Reshaping a minibinder against a Strongyloididae ubiquitin-like domain

A tyrosine stands out in the target site, lying between two phenylalanines in a largely helical stretch near the end of the chain. The target is a ubiquitin-like domain and ubiquitin family-containing protein from Strongyloididae, possibly just one domain of it. All structures and binding outcomes here are computed, with no measured affinities behind them.

Target sequence: MQIFVRNLDGKSITLDVEPTESVSSAKRKFLQKMNYRPNFDIRFLYQGKFMMDNMPIGAYGVEKESNVHLYVNPGRIFKSQYFSEIGESSKEI

Starting 94-residue minibinder: SLSPEEKLKLLSKRAMERVVKLTELFMEKLRRDMAENRLSKKQREEIRDYIENILQFFELNPNSGVKKAKEVKKELEELRKEFEKYEKEVEANQ

Predicted starting complex, target first:
Amino acid sequence: MQIFVRNLDGKSITLDVEPTESVSSAKRKFLQKMNYRPNFDIRFLYQGKFMMDNMPIGAYGVEKESNVHLYVNPGRIFKSQYFSEIGESSKEI
Amino acid sequence: SLSPEEKLKLLSKRAMERVVKLTELFMEKLRRDMAENRLSKKQREEIRDYIENILQFFELNPNSGVKKAKEVKKELEELRKEFEKYEKEVEANQ
């Protein structure tokens, strides 16, 4: 089924998903379609709720042509070994 | 109390404010490190990915209500060009 992932500007990307598909899988499909890194930290909001990665998208009532809102968490953008927020290495070093 | 839409707008604005601040600090460090020629090949690869991730964040969050965001995005796009020239010069001298 097709759903729409929208930013605050109202622009949207069409995504092909199934109701049984996990939120994490839907996020990965979105990042691949946008040619973004797989670990880009995004969140989907539907009907006032942030969707949990391990849940099927259908559990939130997402259906054909639903509008899912995008939130991008900046915390993971600055997770490079070269640059840290206060000159510290990333938590993964 | 804020509605879900108002919460999303506030979170997105705060996210962009943080990205703008950190991007400015990143650009200062990168310019300094290029001027001092202190970037390894591995660091240059990480920097390219970092620049692309930041620019992608700006593309995903247009019209965030953060006025400085457009200016910083443009400055980063210019810095990306400077960095690409730097990379070519370093490779040519190997």

Binder helices 1 and 2 flank that tyrosine, target Tyr82, and extend across a hydrophobic surface that includes target Phe78, Pro74 and Val72. Mutations always refer to the binder, and each mutant is made from and compared with the best design so far.

1. Lys9Leu/Leu22Met leaves predicted affinity about the same. In helix 1, Leu9 meets target Leu8, which the lysine only grazed. Met22 keeps the leucine's contacts with target Phe78 and Glu85 and adds Phe83. The extra hydrophobic contact brings no clear benefit, and the starting design stays.

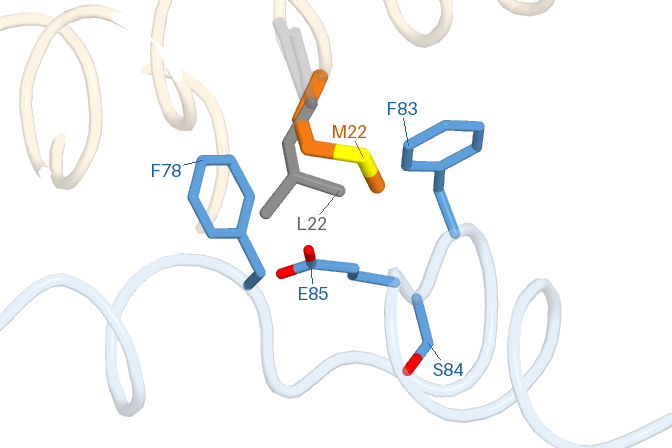
Leu22Met beside target Phe78, Phe83 and Glu85, with the old side chain gray, the new one orange and target residues blue. Throughout, dashed lines are the polar contacts of just the one model drawn; only those that persist from model to model count as bonds in the text.

2. Lys9Leu/Asp49Asn is an equivalent predicted binder and is set aside. Leu9 again reaches target Leu8. In helix 2, Asn49 replaces a salt bridge to target Arg37 with a hydrogen bond, suggesting that a neutral polar partner can suffice.

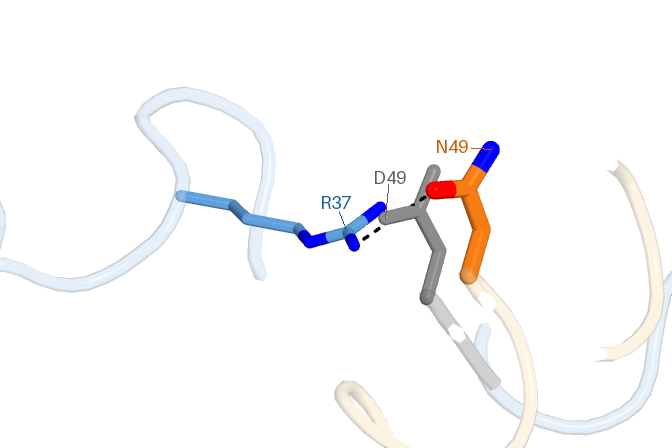
Asp49Asn beside target Arg37.

3. Leu30Ile/Leu39Phe is expected to leave affinity unchanged. Residue 30 in helix 1 goes from brushing target Tyr82 to resting against Phe83, while the loop's Phe39 touches Tyr82 as the leucine did. Binder Phe26 trades target Tyr82 for Phe78 and Ile86. This reshuffling is not kept.

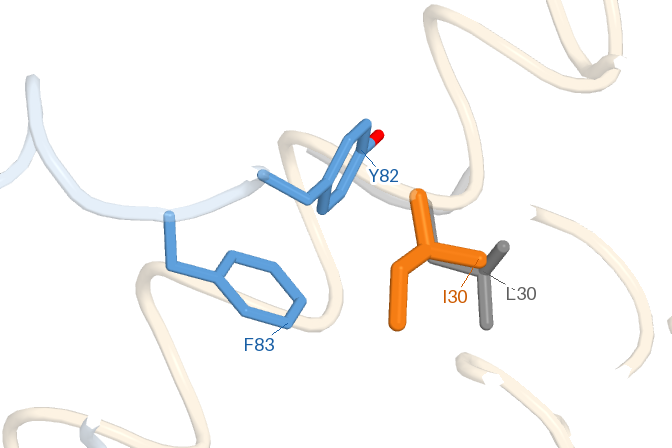
Leu30Ile with target Tyr82 and Phe83.

4. Leu22Ile/Lys42Gln makes little difference to predicted binding. Ile22 holds target Phe78 and exchanges Glu85 for Phe83, while residue 42 in helix 2 loses a marginal contact with target Gln81. Binder Tyr50 and Ile54 shift from target Phe78 toward Ile77. The starting design remains.

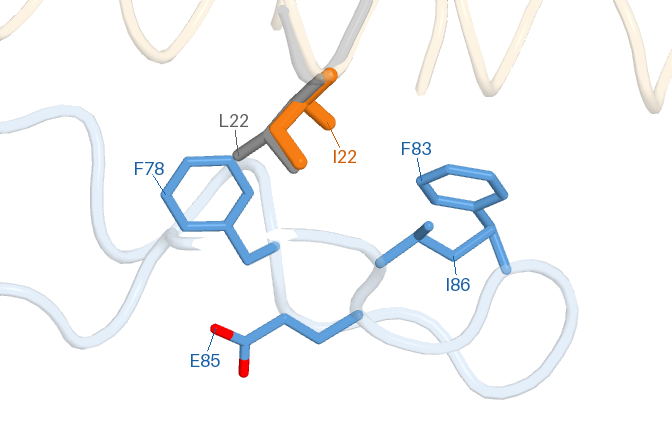
Leu22Ile among target Phe78, Phe83, Glu85 and Ile86.

5. Asn61Gln/Pro62Gly is expected to enhance affinity and becomes the best design so far. At the end of helix 2, Asn61 hardly reached target Val72, whereas the longer glutamine lies against it and hydrogen-bonds to its backbone. Gly62 largely gives up the proline's contacts with target Asn7 and Asp9, but the backbone of binder Leu60 now bonds to target Asn7, and that of binder Asn63 and Ser64 to target Asp9. Glycine's flexibility may let the loop settle, though either mutation could be responsible.

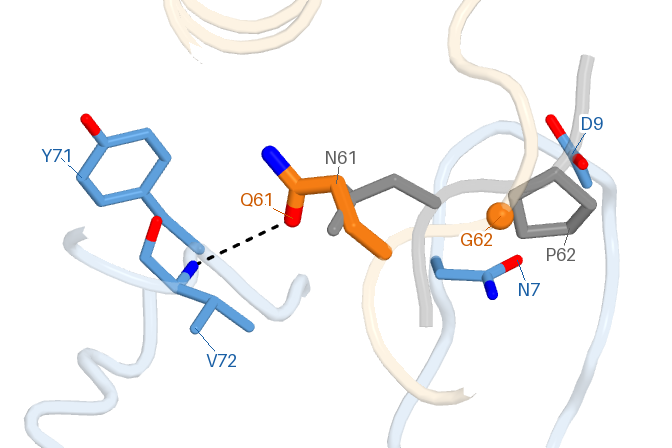
Asn61Gln/Pro62Gly with target Asn7, Asp9, Tyr71 and Val72.

6. With Leu25Ile/Gln43Glu, predicted affinity holds steady. Ile25 in helix 1 preserves the leucine's contact with target Phe83, and Glu43 in helix 2 sits more firmly against target Tyr82 than the glutamine did. Neither is retained.

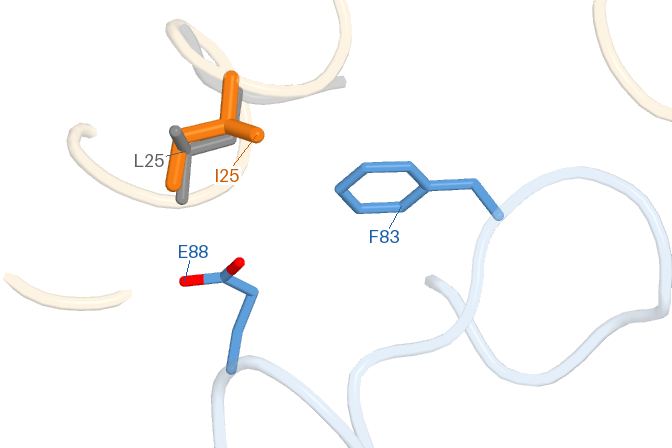
Leu25Ile near target Phe83 and Glu88.

7. Tyr50Asn/Phe57Tyr is a better predicted binder, and both helix 2 mutations are carried forward. Tyr50 spanned target Ile77, Phe78, Ser80 and Phe83 and bonded to the Phe78 backbone. The smaller Asn50 keeps Phe83 and hydrogen-bonds to Ser80. Tyr57 retains the phenylalanine's contacts with target Val72, Pro74 and Ile77, while binder Lys29 gains a salt bridge to target Glu85. Less bulk at position 50 may let this target segment fit better, but the two mutations are not tested separately.

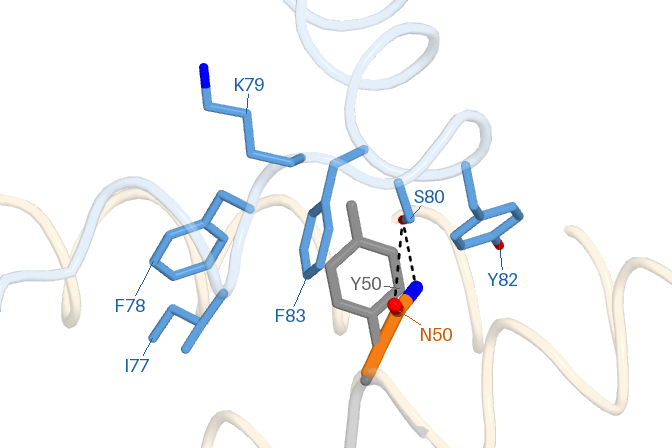
Tyr50Asn with target Ile77, Phe78, Ser80 and Phe83.

8. Ser12Val/Glu59Tyr has no clear effect on predicted affinity and is dropped. Val12 in helix 1 firms up faint contacts with target Leu8 and Tyr71. In helix 2, Tyr59 abandons the glutamate's hydrogen bond to target Tyr36 and meets Met34, while binder Asn53 loses target Arg37 and Ile77. Gains and losses may cancel.

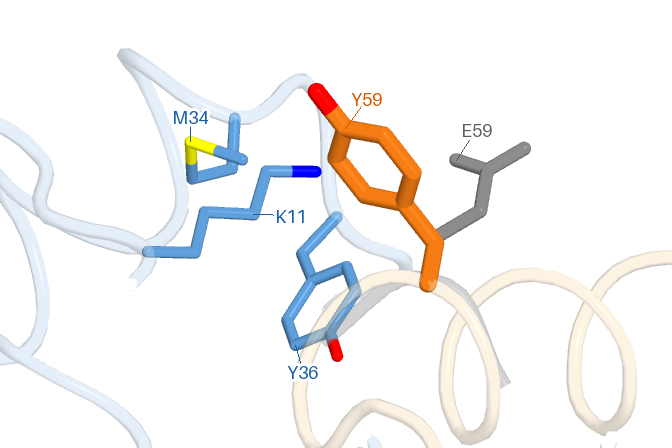
Glu59Tyr near target Lys11, Met34 and Tyr36.

9. Lys9Arg/Leu22Arg is a comparable predicted binder and is not adopted. The arginines keep their predecessors' contacts with target Leu8 and Phe78, respectively, although binder Glu59 loses its bond to target Tyr36. Arginine's aliphatic stem can probably stand in for leucine at position 22.

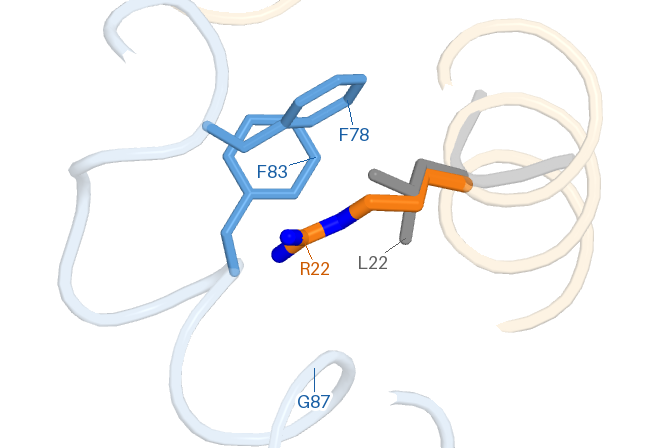
Leu22Arg with target Phe78, Phe83 and Gly87.

10. Glu28Ser/Asp49Gln is expected to bind about as well, so the best design so far stands. Residue 28 in helix 1 has no lasting target contact in either form. Gln49, like the earlier asparagine, turns the salt bridge with target Arg37 into a hydrogen bond, again suggesting that the charge is dispensable.

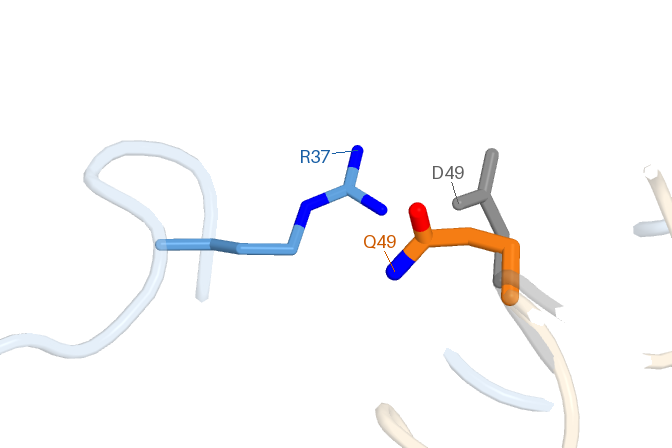
Asp49Gln beside target Arg37.

11. Glu59Ala/Leu60Ile leaves expected affinity essentially unchanged and is passed over. Ala59 still touches target Tyr36 but cannot supply the glutamate's hydrogen bond. Ile60 loses target Phe30 yet stays among Tyr36, Phe40, Leu70 and Val72, with its backbone bonded to Asn7. This hydrophobic pocket appears to accept either isomer.

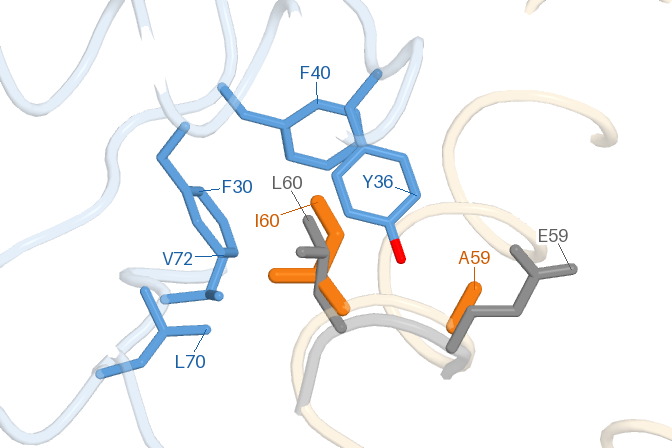
Glu59Ala/Leu60Ile with target Phe30, Tyr36, Phe40, Leu70 and Val72.

12. Leu8Ala/Gln43Lys is expected to enhance affinity greatly and becomes the best design so far. Binder Leu8 in helix 1 lay against target Leu8, Leu45 and His69. Alanine keeps only His69 and adds a backbone hydrogen bond to it, while binder Lys13 now reaches target Leu8. Lys43 forms a salt bridge with target Glu85, which the glutamine scarcely touched. Closer seating of the helix, charge pairing or both could explain the gain.

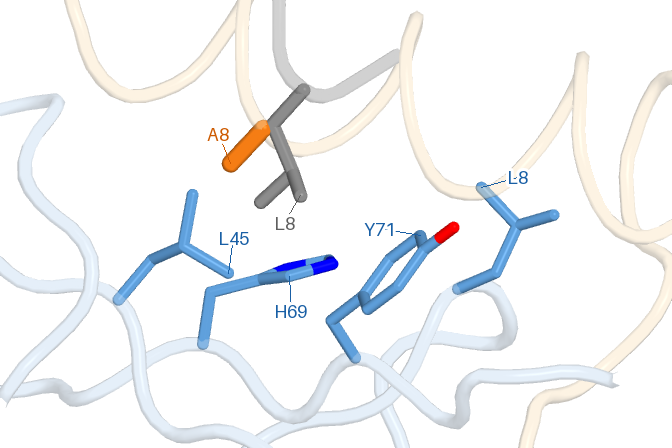
Leu8Ala with target Leu8, Leu45, His69 and Tyr71.

13. Pro4Tyr/Lys9Arg is a much poorer predicted binder and is discarded. Near the start of helix 1, residue 4 moves from target Gln47 to Gly48, while Arg9 keeps the lysine's contact with target Leu8. Binder Lys13 loses that leucine, and backbone hydrogen bonds from binder Glu59 and Gln61 to target Asn7 and Leu8 disappear. Disturbing this target turn may be the cost, although Arg9 was tolerated in mutant 9.

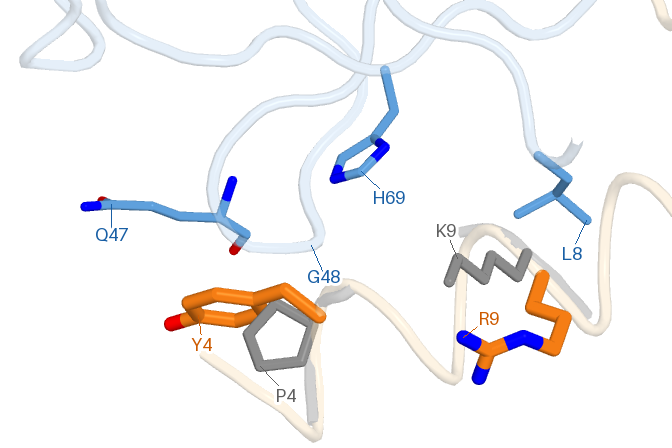
Pro4Tyr/Lys9Arg with target Leu8, Gln47, Gly48 and His69.

14. Pro4Tyr/Gln56Ile is expected to match the best design so far and does not replace it. Tyr4 now touches both target Gln47 and Gly48, and Ile56 in helix 2 preserves the glutamine's contacts with target Tyr36 and Phe40. Since Tyr4 is tolerated here, the previous loss may reflect the pairing, or Arg9 once Ala8 is present.

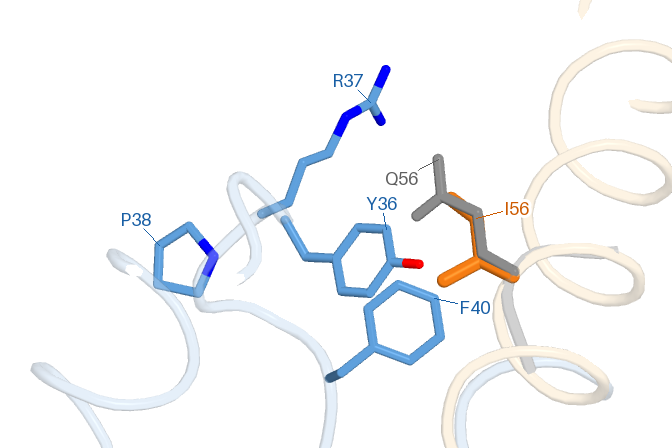
Gln56Ile with target Tyr36, Arg37, Pro38 and Phe40.

15. Leu11Met/Lys13Asp is expected to reduce affinity sharply and is rejected. In helix 1, Met11 keeps target Phe50 but loses Tyr71. The short Asp13 scarcely reaches target Leu8, where the lysine rested, and binder Lys9 and Ser64 lose their side-on contact with that leucine too. Thinner hydrophobic cover is a plausible cause, as is a negative charge introduced near target Asp9, but neither mutation can be singled out.

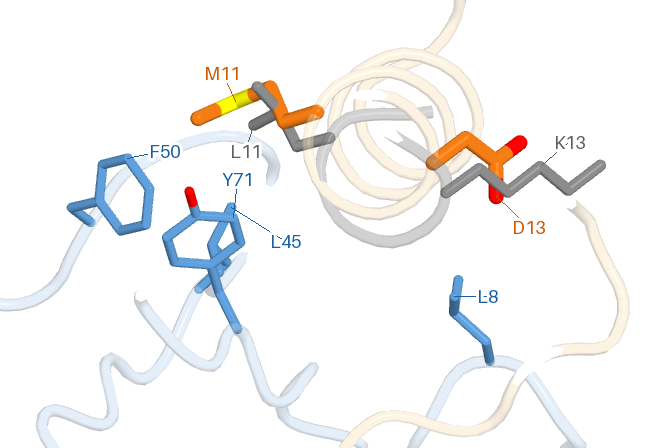
Leu11Met/Lys13Asp with target Leu8, Leu45, Phe50 and Tyr71.

16. Asn50Asp/Asn63Met yields a similar predicted binder and is not kept. Asp50 preserves the hydrogen bond to target Ser80 and the contact with Phe83, although binder Glu46 loses its own bond to that serine. The loop's Met63 still bonds to target Asp9 through its backbone, which explains why the side chain may matter little.

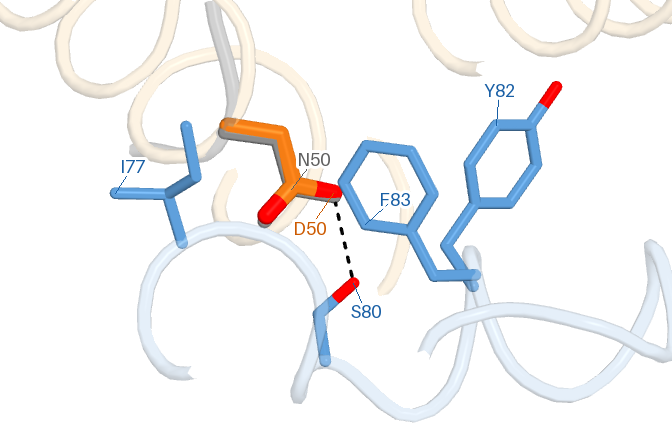
Asn50Asp with target Ile77, Ser80, Tyr82 and Phe83.

The overall best is mutant 12, which carries Leu8Ala/Gln43Lys/Tyr50Asn/Phe57Tyr/Asn61Gln/Pro62Gly. It is a far better predicted binder than the starting design, with a confidently modelled interface.

Final sequence: SLSPEEKAKLLSKRAMERVVKLTELFMEKLRRDMAENRLSKKKREEIRDNIENILQYFELQGNSGVKKAKEVKKELEELRKEFEKYEKEVEANQ

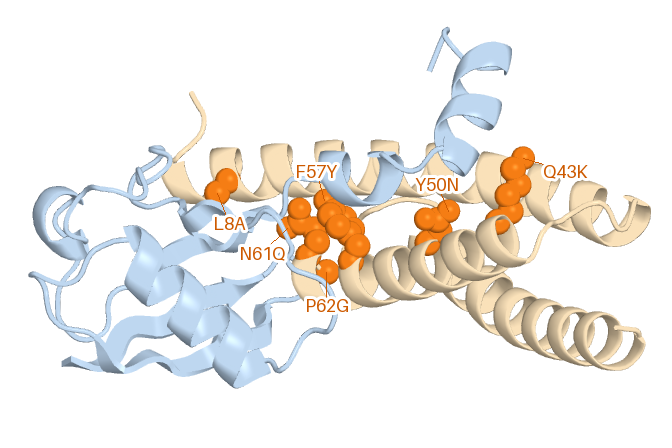
The final complex, with the target pale blue, the binder pale orange and side chains that differ from the start as orange spheres.

The predictions favor a binder that covers this target's hydrophobic surface and secures its edges with polar bonds. Binder Leu11 covers target Phe50 and Tyr71, aromatic Tyr57 lies over target Val72, Pro74 and Ile77, and a branched aliphatic residue at 60 fills the pocket by target Phe40. Binder Phe26, Asp33 and Ile47 surround target Tyr82, with the aspartate supplying a hydrogen bond.

The favored features, each gained as part of a pair, are a small residue at 8, lysine at 43 opposite target Glu85, a short polar residue at 50 for target Ser80, tyrosine at 57, and glutamine and glycine at 61 and 62, where the surrounding backbone bonds to target residues 7 to 9. Binder positions 22 and 49 appear tolerant, and extra hydrophobic contact alone brings no clear predicted gain. The combinations to avoid are Pro4Tyr/Lys9Arg and Leu11Met/Lys13Asp, both of which strip contacts from target Leu8.